# Side-chain replacements in a minibinder for a MerR family regulator

The target was a bacterial transcriptional regulator of the MerR family, possibly a single domain of it.

Target sequence: MNIKKFSIVTNISAHTLRYYEKIGLLKQIERNSSGHRYFTQKDVVWVEFIKRLKETGMPLKQILKYADLRAIGISTSGLRMQVLEEHALMLEEKIAEEQSHLQMLKTKIQHYSKIVT

Starting binder sequence: NNNSEERKARIRELKKEIRELKQFIREKQREIRQAKRALRSASGFKRKELEDQLDDARNMLAFAKEDLEDYQKELKRVQ

Co-folded model of the target and the binder:
């Protein structure tokens, strides 16, 4: 698919996709017989994975480290796992902080529940 | 005739790209301003997220401005 269709499917602007290609987040993008960028379903799967990492708060520079390792091949599987493990630890810390905020809120709700009843 | 129609089509596409890119630049400038304001009172994970957002938006903005200059030069060349 061309870049305009790929932008619609992934819900990422064409300018952002070109930036991702420039910085190496999208690698080895094929060209069709007319010289235009051609994106595959494999590219969609990869971009959706990037979007999930960004949604969990992974900085773009860390996603780039993962992308560089992935491009080398299977020999970097352990290093790629380490990148994801470090992010998972950060995400666990963020979840624990939010759970603490939720518990404070629940205590306040319990207070009002006793007043209302 | 064929060259004329190809040139007209290229001009239309360049103008469209310039409009979309200008809109993207405005969106990134707004994002940068909002992140800067939020950073004044942010701490912990919120601060880290805002700093990352700010860095990303600044880099995308710089890249978009370079693209805009290139498209504007190309438009001037083909007109």
């Amino acid at each position: 698919m061309n870049i305009k269709k790929f932008s619609i499917v992934t819900n990422i602007s064409a300018h952002t996709l070109r930036y991702y290609e420039k910085i190496g987040l999208l690698k080895q993008i094929e060209r069709n017989s007319s010289g235009h960028r051609y994106f595959t379903q494999k590219d969609v799967v990869w971009v959706e994975f990037i979007k999930r990492l960004k949604e969990t708060g992974m900085p773009l520079k860390q996603i780039l480290k993962y992308a560089d390792l992935r491009a080398i091949g299977i020999s970097t599987s352990g290093l790629r796992m380490q990148v994801l493990e470090e992010h998972a630890l950060m995400l666990e810390e963020k979840i624990a902080e939010e759970q603490s905020h939720l518990q404070m809120l629940k205590t306040k709700i319990q207070h009002y529940s006793k007043i209302v009843t | 005739n064929n060259n004329s129609e190809e040139r007209k089509a290229r001009i239309r596409e360049l103008k469209k790209e310039i409009r979309e890119l200008k809109q993207f630049i405005r969106e990134k400038q707004r994002e940068i301003r909002q992140a800067k304001r939020a950073l004044r009172s942010a701490s912990g994970f919120k601060r880290k997220e805002l700093e990352d957002q700010l860095d990303d938006a600044r880099n995308m903005l710089a890249f978009a401005k370079e693209d805009l200059e290139d498209y504007q030069k190309e438009l001037k060349r083909v007109q």

Every structure and every effect on binding described here was computed, not measured.

## Around target Lys4, His15 and Arg18

The first variant was K16R+E20R, in the binder's first helix. Binder Lys16 had sat near the like-charged target Lys4, and Glu20 had grazed target His15. With these replacements made, predicted binding went down, so the starting sequence remained the working design. The variant could not be placed reliably on the target. Extra positive charge near target Lys4 was a plausible cause.

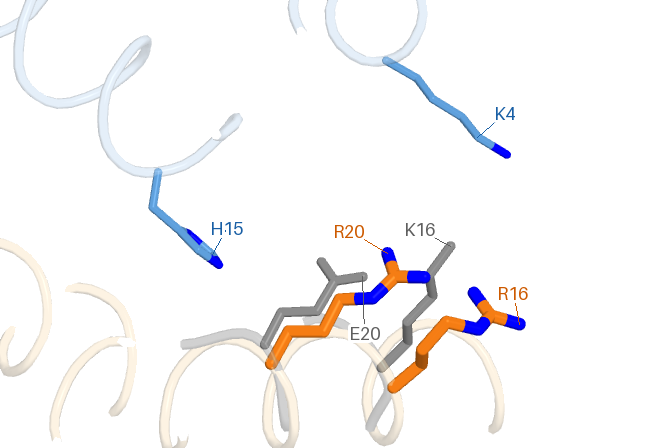
K16R+E20R is shown with old side chains in gray, new ones in orange, and target Lys4 and His15 in blue. The close-ups each come from a single predicted structure, whose polar contacts are dashed; a bond that most other predictions lack is treated as absent in the text.

In E13S+L21Q+F63E+Y71E, binder Leu21 had rested on target His15, and Phe63 on target Arg18, Tyr19 and Lys22. Binder Tyr71 had brushed target Arg18, while Glu13 had no regular partner. This variant was predicted to bind far more loosely than the working design. No dependable complex emerged. Losing nonpolar contact surface may have hurt, though no single replacement could be blamed.

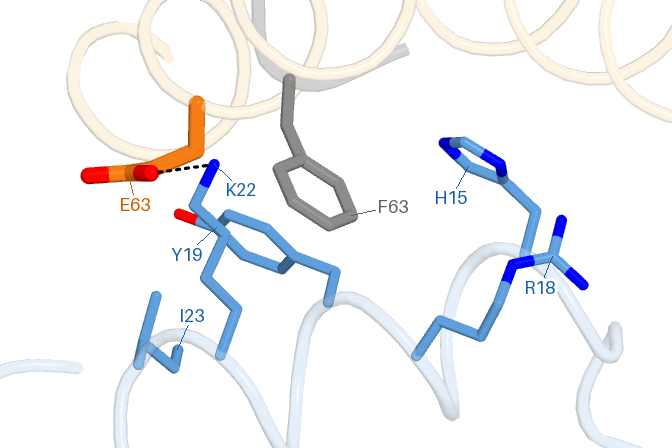
F63E is shown with target His15, Arg18, Tyr19, Lys22 and Ile23.

K16Q+L21S replaced the binder lysine near target Lys4 and the leucine against target His15. Predicted engagement of the target intensified, and this became the working design. Binder Gln16 made no lasting contact, while Ser21 hydrogen-bonded to target His15. Relief of charge repulsion, the new bond, or both could have accounted for the gain.

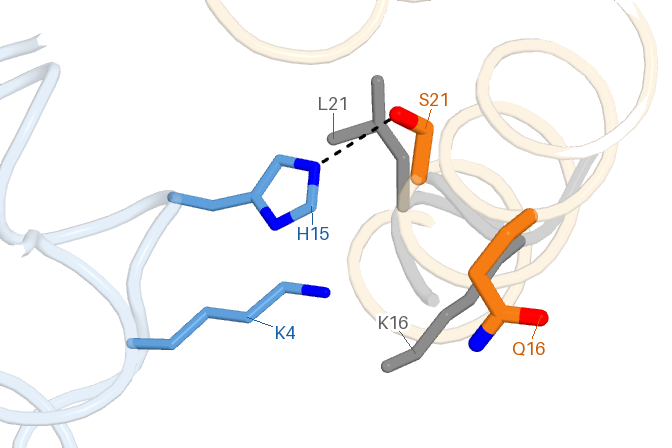
K16Q+L21S is shown with target Lys4 and His15.

D67Q neutralized a binder aspartate that had formed a salt bridge with target Arg18. Applied to the working design, it yielded a tighter predicted binder and was carried forward. Binder Gln67 only skimmed that arginine. The contacts did not explain why giving up a salt bridge helped.

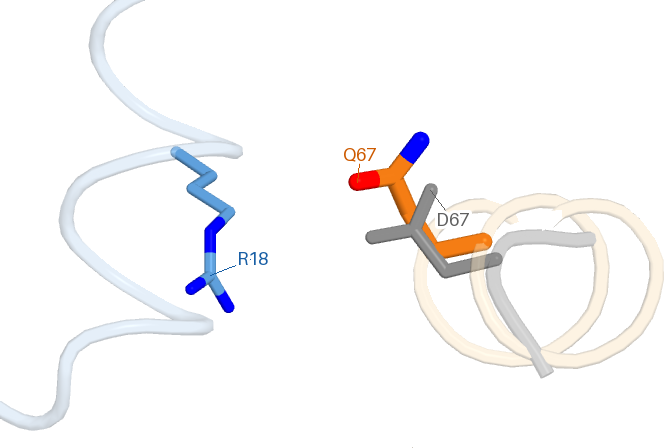
D67Q is shown beside target Arg18.

## Around target Tyr19, Pro59 and Leu60

N59G removed a side chain in the binder's second helix that had leaned on target Tyr19. In terms of predicted binding, it was neither a gain nor a loss, and it was not kept. Binder Gly59 hardly reached the tyrosine, suggesting that the asparagine's contact had been worth little.

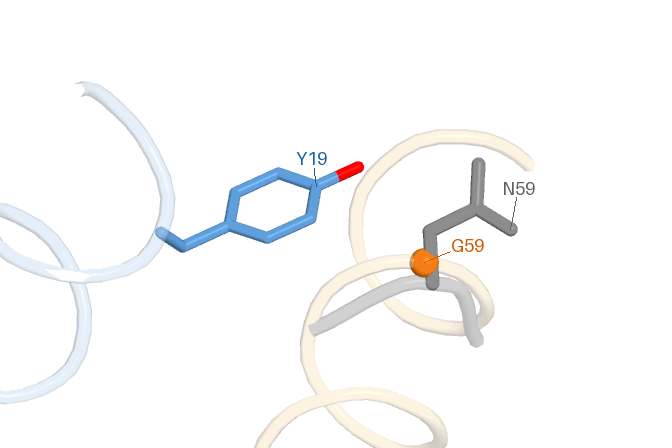
N59G is shown beside target Tyr19.

D56T changed the binder aspartate lying against target Leu60. With this replacement made, predicted binding stayed put, as did the working design. Binder Thr56 still met the leucine, and binder Asp52 gained a hydrogen bond to its backbone. Such a bond can add little, since both partners give up bonds to water to form it.

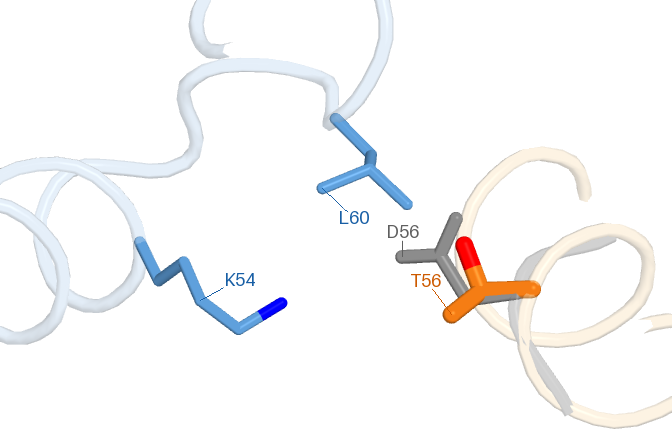
D56T is shown with target Lys54 and Leu60.

K48F put an aromatic ring in place of binder Lys48, which had no consistent target contact. The variant was expected to bind far more loosely than the working design. Binder Phe48 settled against target Pro59, an added contact that left the large loss unexplained.

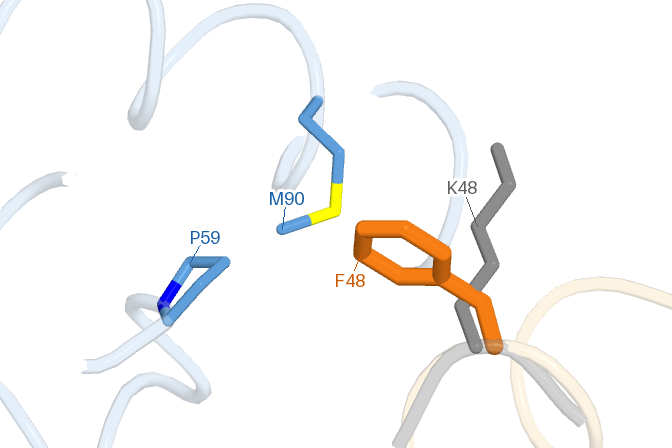
K48F is shown with target Pro59 and Met90.

M60H replaced the binder methionine that had lain across target Thr16 and Tyr19. Modelled engagement of the target waned. Binder His60 kept both partners and Asp56 gained a hydrogen bond to target Tyr19, but binder Asp52 lost its contact with target Pro59. A rigid, polar ring may have fitted less comfortably than flexible methionine.

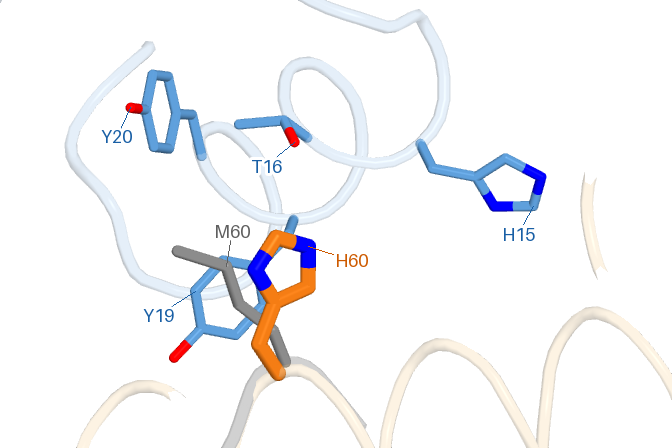
M60H is shown with target His15, Thr16, Tyr19 and Tyr20.

N59W exchanged the binder asparagine beside target Tyr19 for tryptophan. Applied to the working design, it yielded a far looser predicted binder. Its position on the target became uncertain. Since glycine had been tolerated here, the likeliest reading was that the site lacked room for so large a ring.

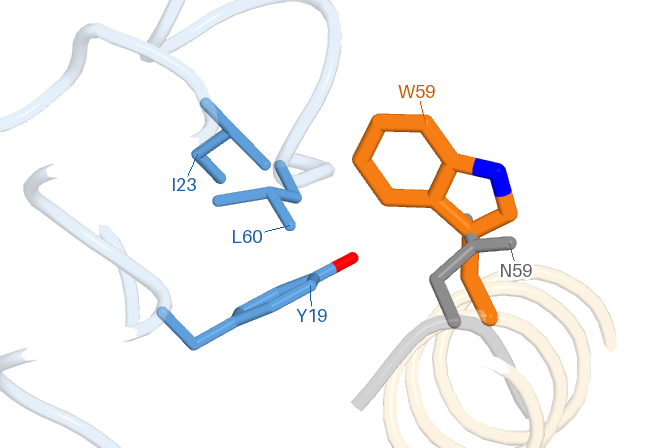
N59W is shown with target Tyr19, Ile23 and Leu60.

## Across both binder helices

S21T added a methyl group to binder Ser21, which both touched and hydrogen-bonded to target His15. In terms of predicted binding, it was level with the working design, so serine stayed. Binder Thr21 preserved both interactions, and the extra methyl apparently mattered little.

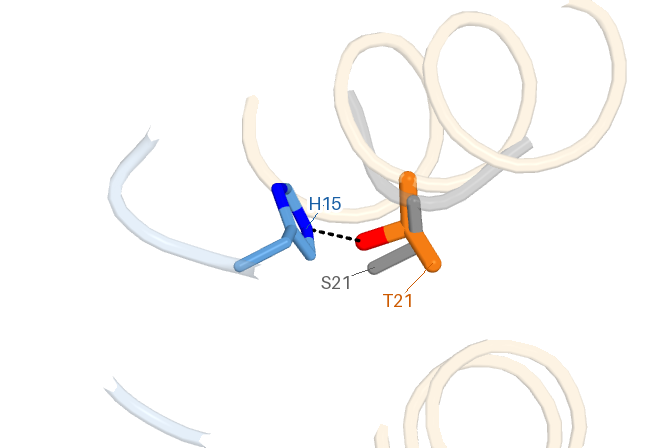
S21T is shown beside target His15.

F24S+F45H+M60W+F63Y altered four nonpolar binder residues. Phe24 had met target His15, and Phe45 had nestled among target Met90, Glu93, Lys94 and Glu97. Met60 had covered target Thr16 and Tyr19, and Phe63 target Arg18, Tyr19 and Lys22. With these replacements made, predicted binding went down.

Binder Tyr63 kept the old contacts, as did Trp60, which added a hydrogen bond to target Thr16. However, binder His45 lost target Glu97, Ser24 scarcely reached target His15, and Ser21 lost its hydrogen bond there. Those losses probably outweighed the new bond.

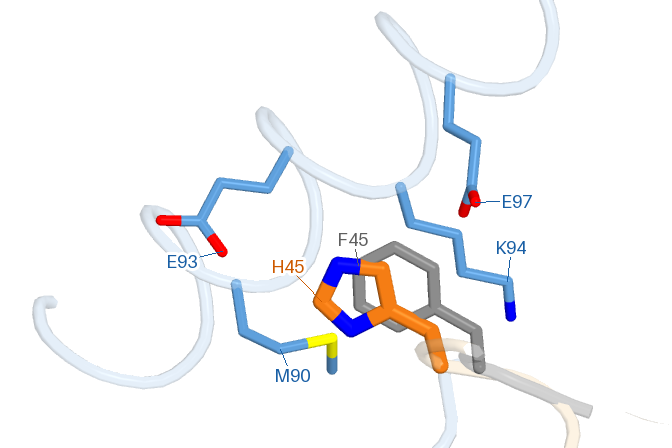
F45H is shown with target Met90, Glu93, Lys94 and Glu97.

In E17N+E20Q+K48I+Y71L, binder Glu17 and Glu20 had formed salt bridges with target Arg18 and Lys4, respectively. Binder Tyr71 had grazed target Arg18, and Lys48 had no regular partner. The variant was predicted to bind far more loosely than the working design. No trustworthy arrangement of the complex was found. Removing two acids opposite basic target residues was a plausible cause, though the other replacements could have contributed.

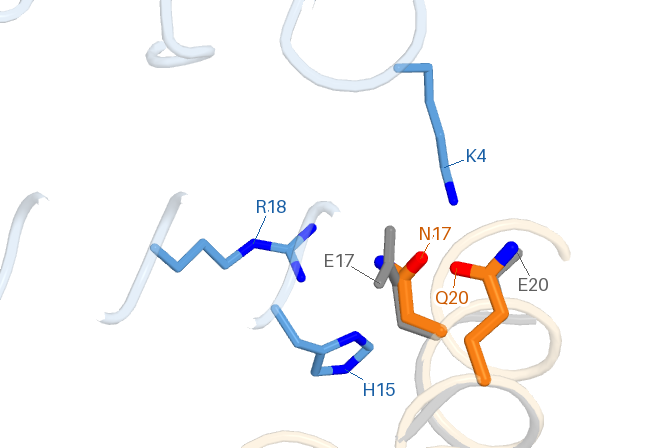
E17N+E20Q is shown with target Lys4, His15 and Arg18, with the variant laid onto the earlier design's pose.

F45Y+E49A+D56F+F63W changed both binder phenylalanines of the second helix, Phe45 by target Met90 and Phe63 by target Tyr19. It also replaced binder Glu49, salt-bridged to target Lys94, and Asp56, against target Leu60. Computed engagement of the target waned.

Binder Tyr45 hydrogen-bonded to target Glu98 but left Met90 and Glu93, and binder Ala49 lost the salt bridge. Binder Trp63 kept the old partners, while Phe56 spread onto target Tyr19, Tyr20 and Ile23 as binder Asn59 came away from Tyr19. This broader contact seemingly failed to offset the losses.

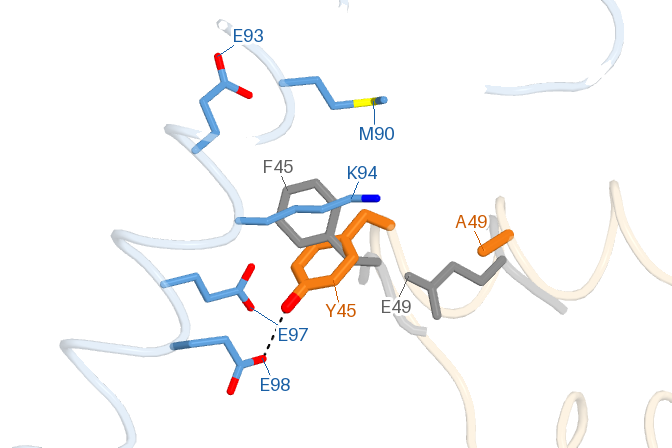
F45Y+E49A is shown with target Met90, Glu93, Lys94, Glu97 and Glu98.

D56T+R58Q changed binder Asp56, against target Leu60, and binder Arg58, which had no lasting contact. Applied to the working design, it yielded an equivalent predicted binder and was not kept. Binder Thr56 touched the leucine, Asp52 again bonded to its backbone, and Gln58 found no partner. The match with D56T alone suggested that the arginine was dispensable.

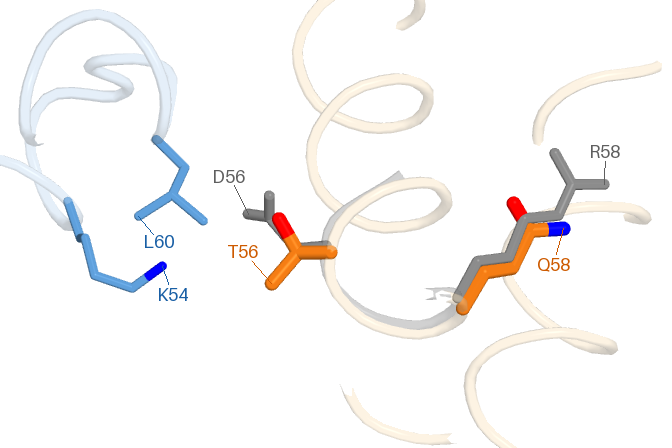
D56T+R58Q is shown with target Lys54 and Leu60.

In S21V+D56T+N59G+A64G, binder Ser21 had bonded to target His15, Asp56 had met target Leu60, and Asn59 target Tyr19. Binder Ala64 had no regular partner. In terms of predicted binding, the variant was an improvement, and it became the working design.

Binder Val21 rested on target His15 without a hydrogen bond, Thr56 stayed on target Leu60, Gly59 brushed target Tyr19, and Gly64 had no steady partner. Elsewhere, binder Phe24 reached target Thr16, while Asp52 and Tyr71 gained hydrogen bonds to the target's Leu60 backbone and Arg18, respectively. D56T and N59G had each been neutral alone, so the gain presumably came from the other replacements or from the combination.

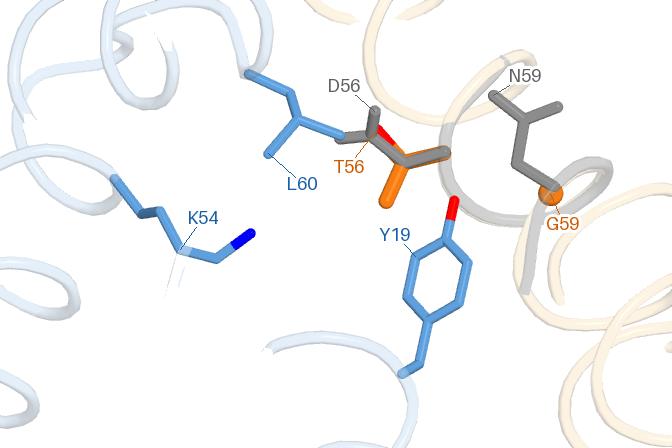
D56T+N59G is shown with target Tyr19, Lys54 and Leu60.

## The target helix from Met90 to Glu97

F45S+M60A replaced binder Phe45, seated among target Met90, Glu93, Lys94 and Glu97, and binder Met60, on target Tyr19. With these replacements made, predicted binding went down sharply. Binder Ala60 still touched the tyrosine and gained a backbone hydrogen bond with it, but Ser45 merely grazed target Glu97. Losing the ring was the likelier cause, although the two replacements were not separated.

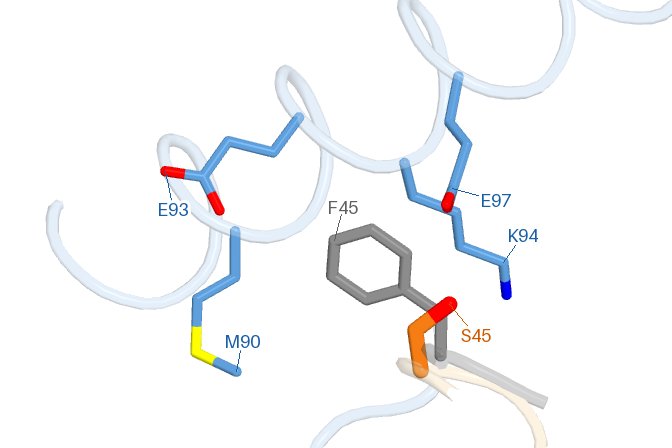
F45S is shown with target Met90, Glu93, Lys94 and Glu97.

F24H+F45L changed that same ring along with binder Phe24, which had covered target His15 and Thr16. The variant was predicted to bind far more loosely than the working design. Binder His24 kept only target His15, Leu45 kept only target Met90 and Lys94, and Glu20 lost its salt bridge to target Lys4. Leucine may have been too small to span the patch, though F24H could have shared the responsibility.

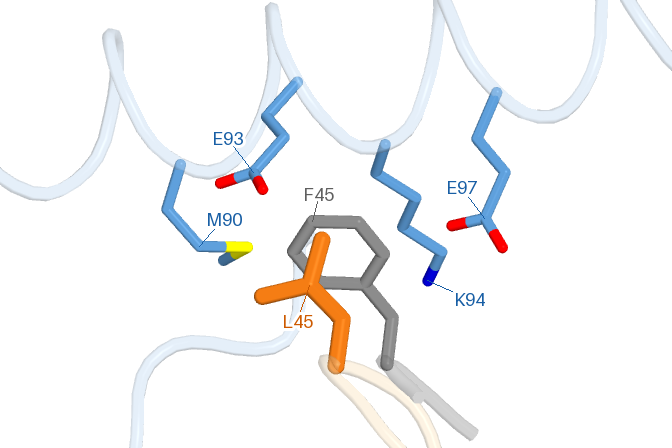
F45L is shown with target Met90, Glu93, Lys94 and Glu97.

## The whole interface

The best design overall carried K16Q+L21V+D56T+N59G+A64G+D67Q. It was predicted to bind far better than the start, and its interface was modelled with confidence.

Final binder sequence: NNNSEERKARIRELKQEIREVKQFIREKQREIRQAKRALRSASGFKRKELEDQLDTARGMLAFGKEQLEDYQKELKRVQ

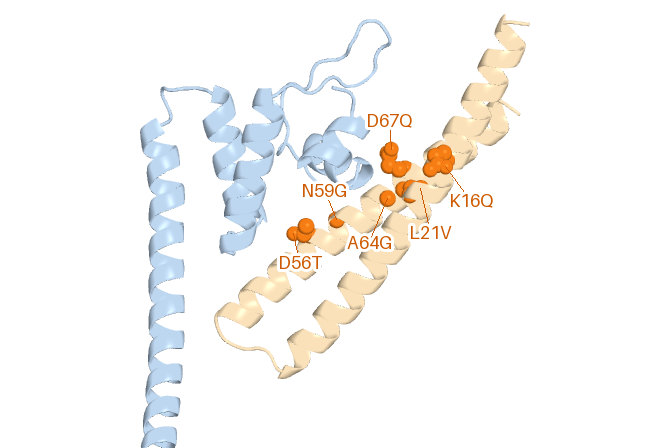
The final complex is shown with the target in pale blue, the binder in pale orange, and side chains that differ from the start as orange spheres.

For this target, the predictions favored nonpolar binder side chains at several sites: Phe24 on target His15 and Thr16, Met60 on target Tyr19, Phe63 across target Arg18, Tyr19 and Lys22, and Phe45 on the target's Met90 to Glu97 patch. They also favored acids opposite the target's bases, with binder Glu17, Glu20 and Glu49 facing target Arg18, Lys4 and Lys94, respectively. Of these binder positions, only 60 was changed alone, so the other preferences were less certain.

Compact side chains suited binder positions 21 and 56, and neutral glutamine suited 16 and 67, while binder Asp52 and Tyr71 supplied hydrogen bonds. The predictions argued against tryptophan at binder position 59, phenylalanine at 48 and histidine at 60. More tentatively, they discouraged shrinking the binder's interface phenylalanines or adding positive charge near target Lys4.